A binder to this site on the carrier domain of Gibberella zeae nonribosomal peptide synthetase 4 had to cover greasy methionines and isoleucines while accommodating the arginines and aspartates around them. The starting binder was a nanobody. All structures and binding outcomes here came from computer prediction, and nothing was measured experimentally.

Target sequence: TDTTFVGQLLRKIWASVLRIPDESKLSGRSFISLGGDSIMAMQVMSRCRDHSIQLTMRDIMSGKSISDLVTLIEKEG

Starting nanobody: QVQLVETGGGSVQAGDSLTLSCAASERLSNIAAEGWYRQVPGKEREPVAALDYLLGKINYADSVEGRFTISRDNAKNTMYLRMSSLKPEDTAVYYCAADVDDDDGWVFDYWGQGTQVTVSS

Here is the predicted structure of the unmutated complex.
Amino acid sequence: TDTTFVGQLLRKIWASVLRIPDESKLSGRSFISLGGDSIMAMQVMSRCRDHSIQLTMRDIMSGKSISDLVTLIEKEG
Amino acid sequence: QVQLVETGGGSVQAGDSLTLSCAASERLSNIAAEGWYRQVPGKEREPVAALDYLLGKINYADSVEGRFTISRDNAKNTMYLRMSSLKPEDTAVYYCAADVDDDDGWVFDYWGQGTQVTVSS
Repeated sequence: TDTTFVGQLLRKIWASVLRIPDESKLSGRSFISLGGDSIMAMQVMSRCRDHSIQLTMRDIMSGKSISDLVTLIEKEG
Repeated sequence: QVQLVETGGGSVQAGDSLTLSCAASERLSNIAAEGWYRQVPGKEREPVAALDYLLGKINYADSVEGRFTISRDNAKNTMYLRMSSLKPEDTAVYYCAADVDDDDGWVFDYWGQGTQVTVSS
């Protein structure tokens, strides 16, 4: 579930970058499985940094869902 | 500290070609991806081209596909952006960048200072 600020932000960023306006289609899916590539991941990283959130290229391209990434970000802290 | 330096920018006319270079001050290890961004003043910086070493792919923004070619010369520790069929809308400051994946899961985005490309009609 993506009830945190970070989760809500990541859903908006992914939706915009992947051009998938229905955020419900992101649930449980990885960036790659939704059609993301490394150039799109570069945009995600740039937008996350604007909000003081750091995700690595490996984090984004590794098969993690948004929920997994929220857990990762909050654990690192 | 690793520094990236862009060279090769300048003013050209529409239809011309230009090659940008991005040299790193020291060899980067564990590069996950590297590429080029561009920024028109007052607009958001946007990715242009990327070498994705994780997936072994080269990706281009739709607006430049077929006209720009990204490549790397490992011996010179230098990345290139070969730009052909330039259009006035390609006018921007071009930045090179690299993403580094290290053993503790941390990655840096190293950025150059930018090089101006101006394309006149």

Numbering runs sequentially along each chain, rather than by an antibody scheme. Every replacement was in the binder and was judged against the working design, the best one up to that point.

## Variant 1: positions 52 and 109

Asp52→Glu/Asp109→Asn changed a CDR2 residue that grazed target Ser38 and a CDR3 residue with no steady contact. The variant was predicted to bind about as well as the starting design, which was kept. Glu52 packed against Ser38 and Asn109 brushed the target, apparently too lightly to matter.

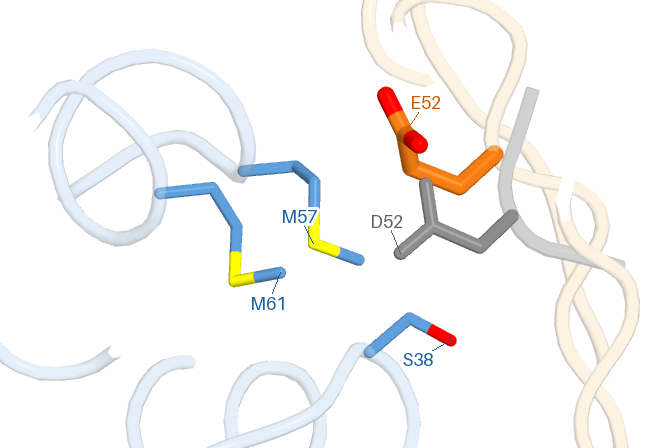
Asp52→Glu near target Ser38, Met57 and Met61, with the old side chain gray, the new one orange and target residues blue. These views use one predicted model apiece and draw its polar contacts as dashes; the description keeps to bonds found in a majority of the models.

## Variant 2: positions 54 and 105

In Leu54→Arg/Gly105→Ser, the CDR2 leucine had no steady contact, and the CDR3 glycine skimmed target Thr56 and Arg58. Incorporating the pair sharply reduced predicted affinity. No reliable pose emerged. Repulsion from target Arg58 or lost loop flexibility could have been responsible.

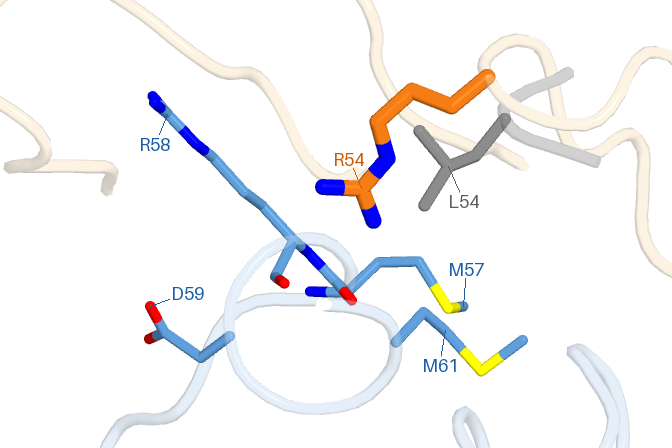
Leu54→Arg beside target Met57, Arg58, Asp59 and Met61.

## Variant 3: positions 35 and 105

Gly35→Asp/Gly105→Phe replaced a CDR1 glycine without steady contacts, along with the same CDR3 glycine. Afterward, computed affinity was much lower. The complex could not be modelled confidently, and either position may have lacked room for a side chain.

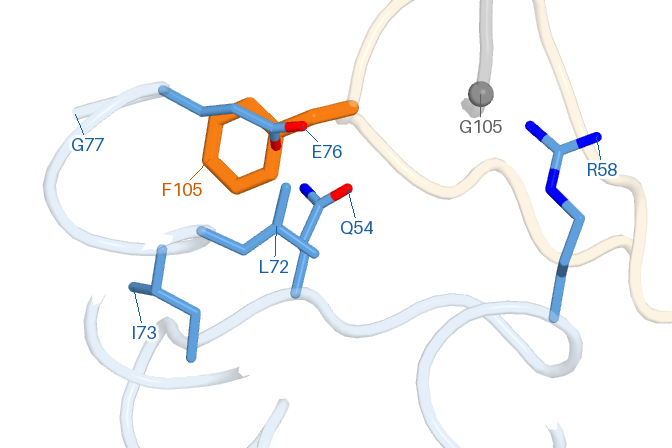
Gly105→Phe laid onto the earlier pose, near target Gln54, Arg58 and Glu76.

## Variant 4: positions 52 and 107

Asp52→Tyr/Val107→Gln altered the light touch on target Ser38 and a CDR3 valine resting on target Thr56. Predicted binding was essentially unchanged, so the starting design stayed. The nanobody docked differently, however: Tyr52 met target Phe5, Leu9 and His51, hydrogen-bonding to the histidine, while Gln107 lay against target Arg47. The tie therefore said little about tyrosine in the original pose.

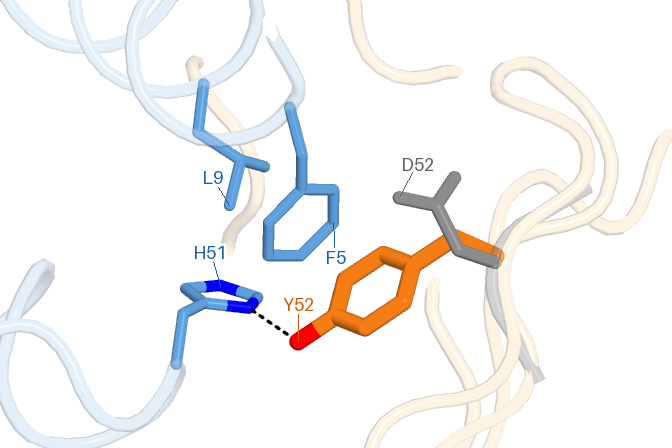
Asp52→Tyr with target Phe5, Leu9 and His51, the old binder laid onto the new pose.

## Variant 5: position 99

Asp99→Tyr enlarged a CDR3 residue that had no steady target contact. Grafting it onto the working design loosened the predicted grip. With no trustworthy pose, there were no contacts to explain why.

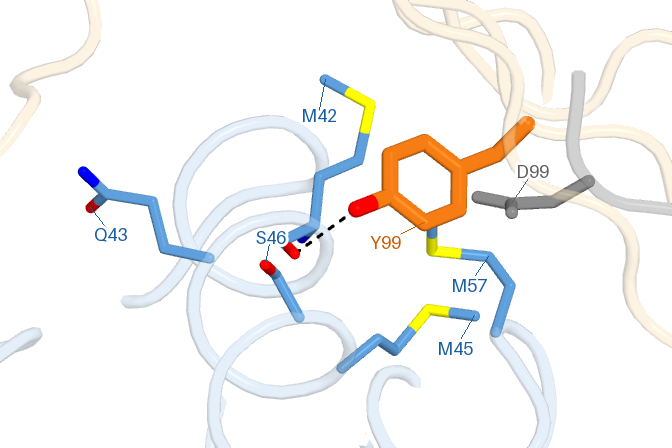
Asp99→Tyr near target Met42, Met45 and Met57.

## Variant 6: positions 101 and 106

Asp101→Glu/Trp106→Tyr changed two CDR3 residues, of which only the tryptophan touched the target, faintly at Thr56. The pair appeared inconsequential for predicted binding and was not kept. Glu101 formed a salt bridge with target Arg58, while Tyr106 made no lasting contact. An exposed salt bridge may barely repay the cost of shedding water.

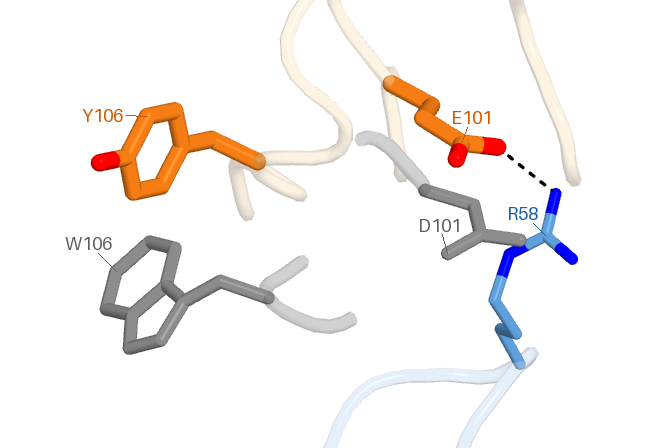
Asp101→Glu/Trp106→Tyr with target Arg58, the old binder laid onto the new pose.

## Variant 7: positions 35 and 101

Neither original residue in Gly35→Ala/Asp101→Gln held a steady contact. The variant was expected to bind far less avidly than the working design, and had no convincing pose. Even a methyl group may have crowded position 35, though losing the charge at 101 could also have mattered.

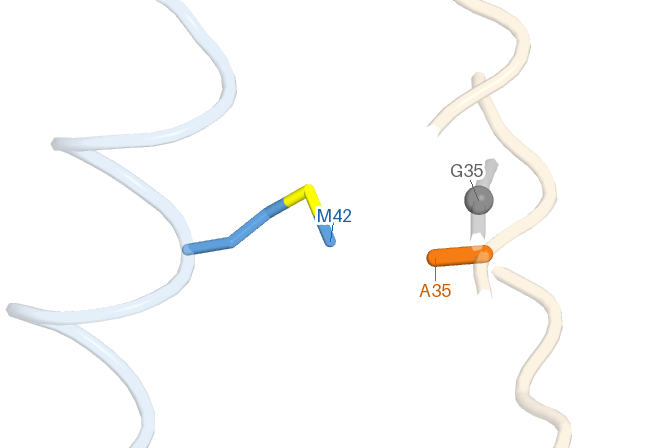
Gly35→Ala beside target Met42.

## Variant 8: positions 33 and 107

Ala33→Val/Val107→Ser changed a CDR1 alanine with no steady contact and the valine on target Thr56. Incorporating both boosted predicted affinity, and this became the working design. Val33 reached target Met57, Ser107 stayed on Thr56, and framework Arg45 gained a backbone hydrogen bond to target Gln43. Covering methionine with valine and pairing serine with threonine both made chemical sense, but their contributions were not separated.

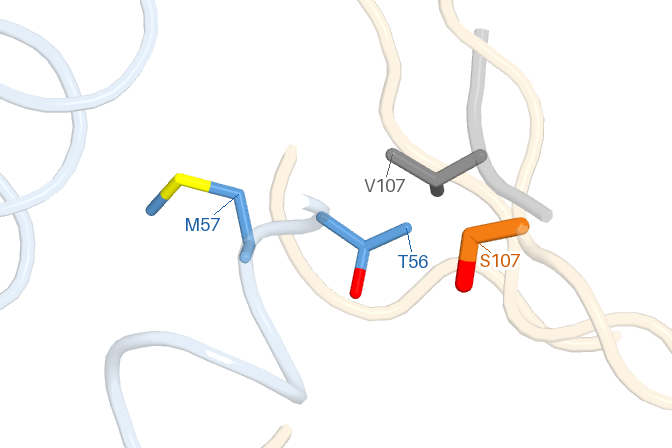
Val107→Ser near target Thr56 and Met57.

## Variant 9: position 54

Leu54→Tyr replaced a leucine that by now lay against target Arg58 and Met61. After this replacement, modelled affinity was much lower, with no dependable pose. Taken with the earlier arginine variant, this suggested limited room for anything longer than leucine.

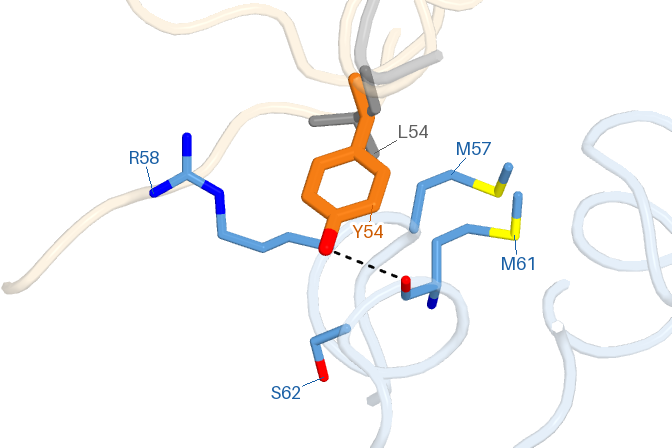
Leu54→Tyr among target Met57, Arg58, Met61 and Ser62.

## Variant 10: positions 55 and 99

In Leu55→Phe/Asp99→Pro, the CDR2 leucine touched target Met61, while the aspartate now contacted target Thr56 and Met57, hydrogen-bonding to the latter's backbone. Binding-wise, the variant was predicted to be improved, and both replacements were carried forward. Phe55 held Met61, Pro99 sat on Met57, and binder Val33 extended to target Ser38 and Met42. Less charge and more nonpolar surface against the methionines plausibly outweighed the lost hydrogen bond.

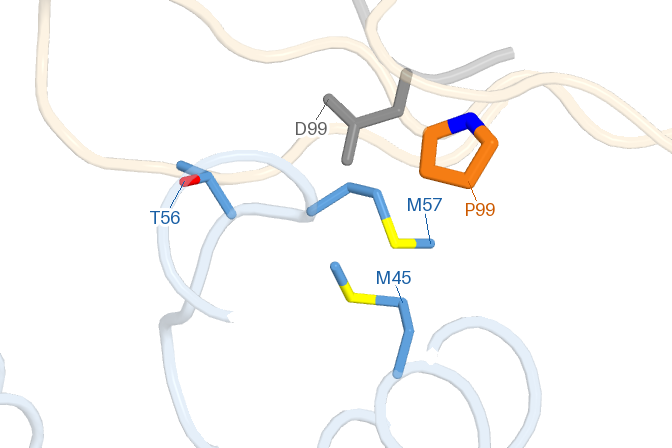
Asp99→Pro near target Met45, Thr56 and Met57.

## Variant 11: position 32

Ala32→Gly removed a CDR1 methyl group that just reached target Met57 and Arg58. Grafting it onto the working design weakened the computed grip. Gly32 made no steady contact, and binder Asn30, Val33 and Leu54 also lost contacts, suggesting that alanine helped hold the loop in shape.

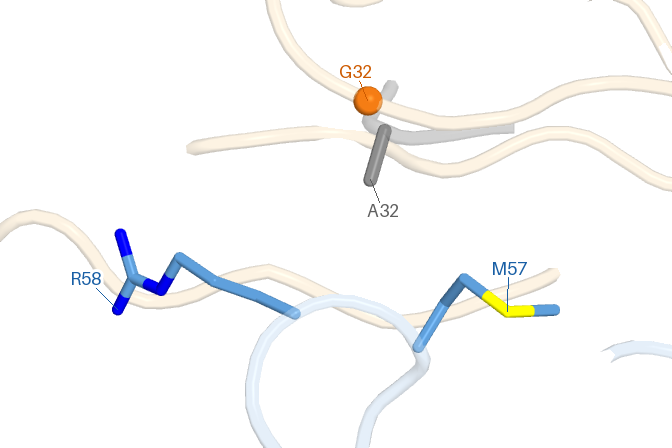
Ala32→Gly beside target Met57 and Arg58.

## Variant 12: position 104

Asp104→Pro changed a CDR3 residue with no lasting target contact. It appeared neutral for predicted binding and was left behind. Pro104 settled on target Gln54 and Thr56, but binder Trp106 and Ser107 let go of those same residues, so the loop seemed mostly to trade contacts.

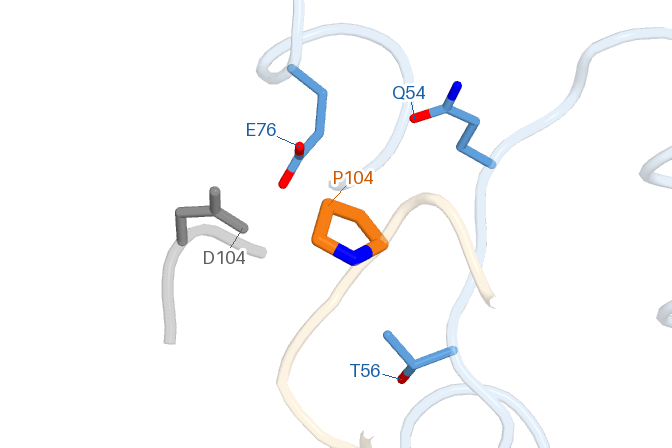
Asp104→Pro with target Gln54, Thr56 and Glu76, the old binder laid onto the new pose.

## Variant 13: position 99

Pro99→Tyr replaced the proline resting on target Met57. The variant was predicted to bind far more avidly and became the working design. Tyr99 spanned target Met45 and Met57, and binder Phe55 picked up target Ile32. Aromatic rings pack well against methionine sulfur, yet this same tyrosine had lowered predicted binding in the starting design. Its benefit presumably depended on one or more of the intervening replacements at 33, 55 and 107.

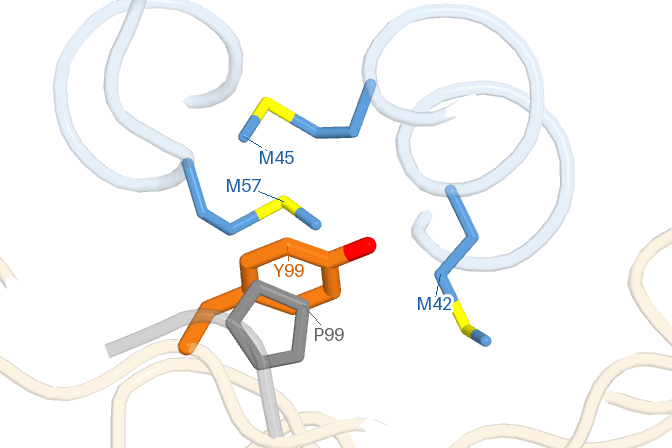
Pro99→Tyr near target Met42, Met45 and Met57.

## Variant 14: positions 35 and 59

In Gly35→Lys/Asn59→Gly, the glycine grazed target Met42, while the CDR2 asparagine touched target Asp37 and Ile39 and hydrogen-bonded to Ser38. Incorporating the pair cut predicted affinity severely, leaving no credible pose. Forcing a charge toward methionine and deleting the hydrogen-bonding amide were both plausible causes.

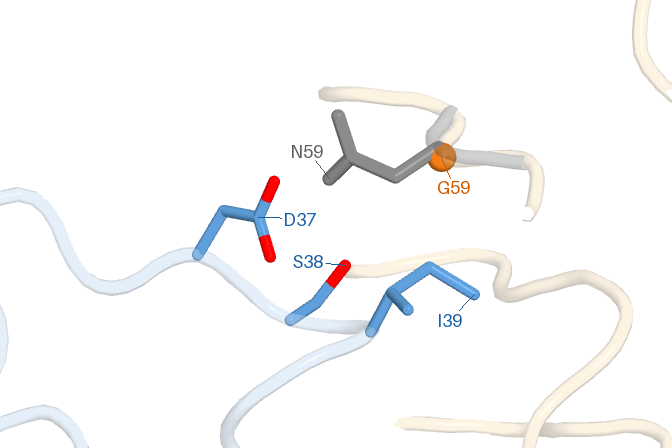
Asn59→Gly laid onto the earlier pose, with target Asp37, Ser38 and Ile39.

## Variant 15: positions 32 and 55

Ala32→Ser/Phe55→Met changed the alanine now packed on target Met57 and the ring covering target Ile32 and Met61. Afterward, computed affinity was about the same, and the working design stood. Ser32 only skimmed Met57, and Met55 only skimmed Met61. The thinner contacts did not explain the tie.

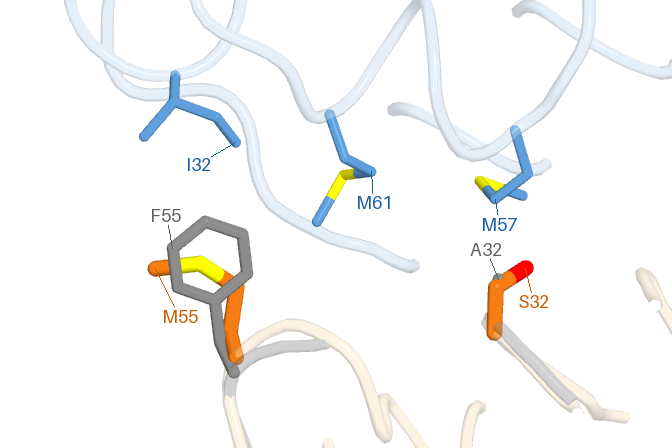
Ala32→Ser/Phe55→Met near target Ile32, Met57 and Met61.

## Variant 16: positions 50 and 59

Ala50→Tyr/Asn59→His enlarged two CDR2 residues that both sat against target Ser38 and Ile39. Binding-wise, the variant was predicted to be badly impaired. No pose was convincing, perhaps because this snug spot could not take one or both rings.

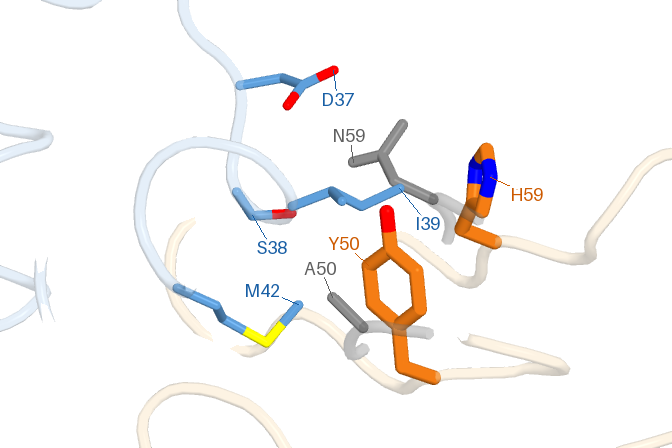
Ala50→Tyr/Asn59→His with target Asp37, Ser38, Ile39 and Met42.

## Variant 17: position 52

Asp52→Tyr, this time alone, replaced an aspartate now packed against target Ser38. Grafting it onto the working design greatly loosened the modelled grip. Tyr52 reached target Met61, but binder Leu54 lost target Arg58 and Met61, and Phe55 lost target Ile32. The ring apparently displaced its neighbors, a conflict that the different docking of variant 4 may have avoided.

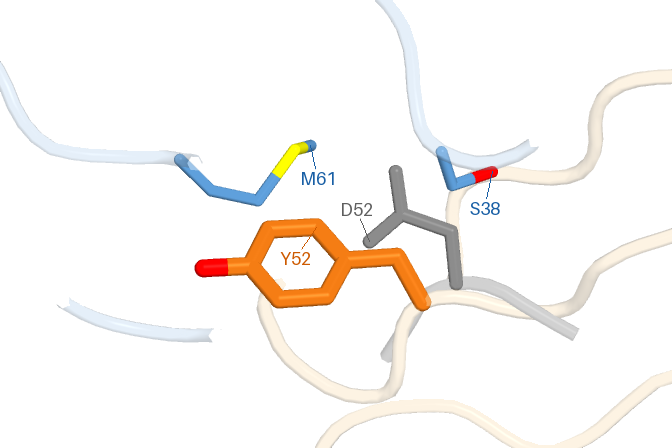
Asp52→Tyr near target Ser38 and Met61.

## Variant 18: positions 35 and 55

Gly35→Val/Phe55→Leu changed the glycine by target Met42 and the ring on target Ile32 and Met61. The pair appeared strongly detrimental to predicted binding. Leu55 kept only Met61. Val35 packed on Met42, but framework Tyr37 lost both its packing and its hydrogen bond there. Since leucine had served at 55 in earlier designs, crowding by valine was the likelier cause.

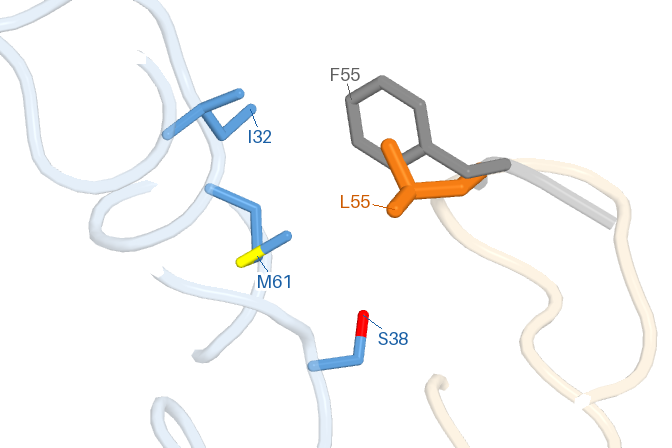
Phe55→Leu near target Ile32, Ser38 and Met61.

## Variant 19: positions 35 and 55

Gly35→Gln/Phe55→Gln put polar amides at those same spots, beside target Met42 and over Ile32 and Met61. The variant was expected to bind far less avidly than the working design, and no reliable pose was found. Crowding at 35 or a polar group on greasy surface could each have contributed.

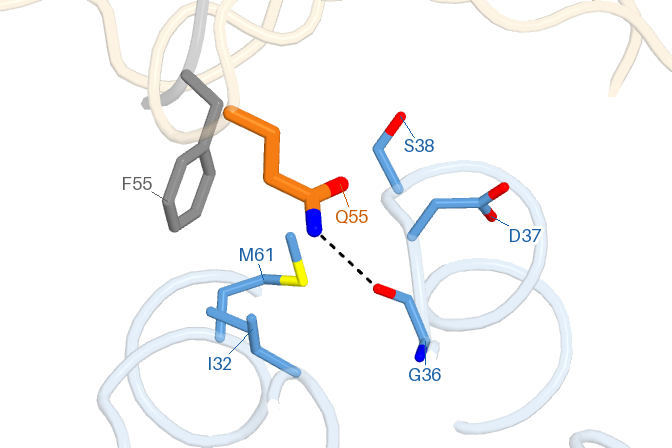
Phe55→Gln near target Ile32, Ser38 and Met61.

## The resulting design

The best design was variant 13, carrying Ala33→Val/Leu55→Phe/Asp99→Tyr/Val107→Ser. It had a confidently modelled interface and was predicted to bind far better than the start.

Final nanobody: QVQLVETGGGSVQAGDSLTLSCAASERLSNIAVEGWYRQVPGKEREPVAALDYLFGKINYADSVEGRFTISRDNAKNTMYLRMSSLKPEDTAVYYCAAYVDDDDGWSFDYWGQGTQVTVSS

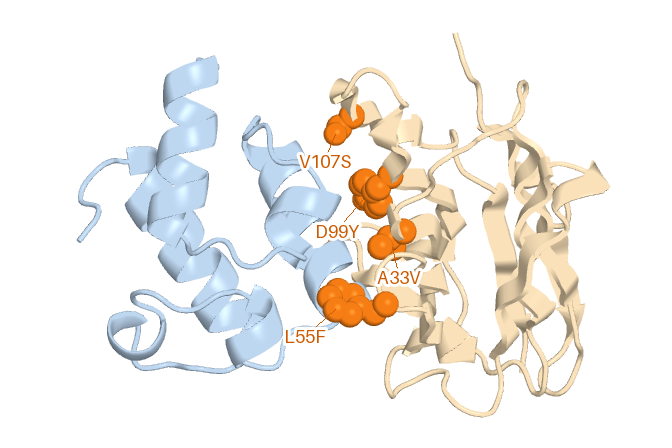
The final complex, with the target pale blue, the binder pale orange and side chains that differ from the start as orange spheres.

The predictions favored fitted nonpolar cover for the target's methionines: binder Val33 on Met42 and Met57, Tyr99 on Met45 and Met57, and Leu54 and Phe55 on Met61. Tyrosine at 99 helped only after other replacements were in place, and methionine was tolerated at 55 alongside Ser32. The binder's framework contributed too, with Tyr37 and Pro47 against target Met42.

Around that core, the models paired binder Asn59 with target Ser38 and Ser107 with target Thr56. Salt bridges joined binder Glu44, Arg45 and Asp101 to target Arg47, Asp50 and Arg58, respectively.

The predictions also favored a small side chain at binder position 32, though not glycine, and argued against tyrosine at 52 or 54 in this pose. Keeping Gly35, Ala50, Asn59 and Gly105 looked safest, although each was only ever replaced together with another residue. Every variant with a side chain at 35 fared far worse, even the one that added a hydrophobic contact there.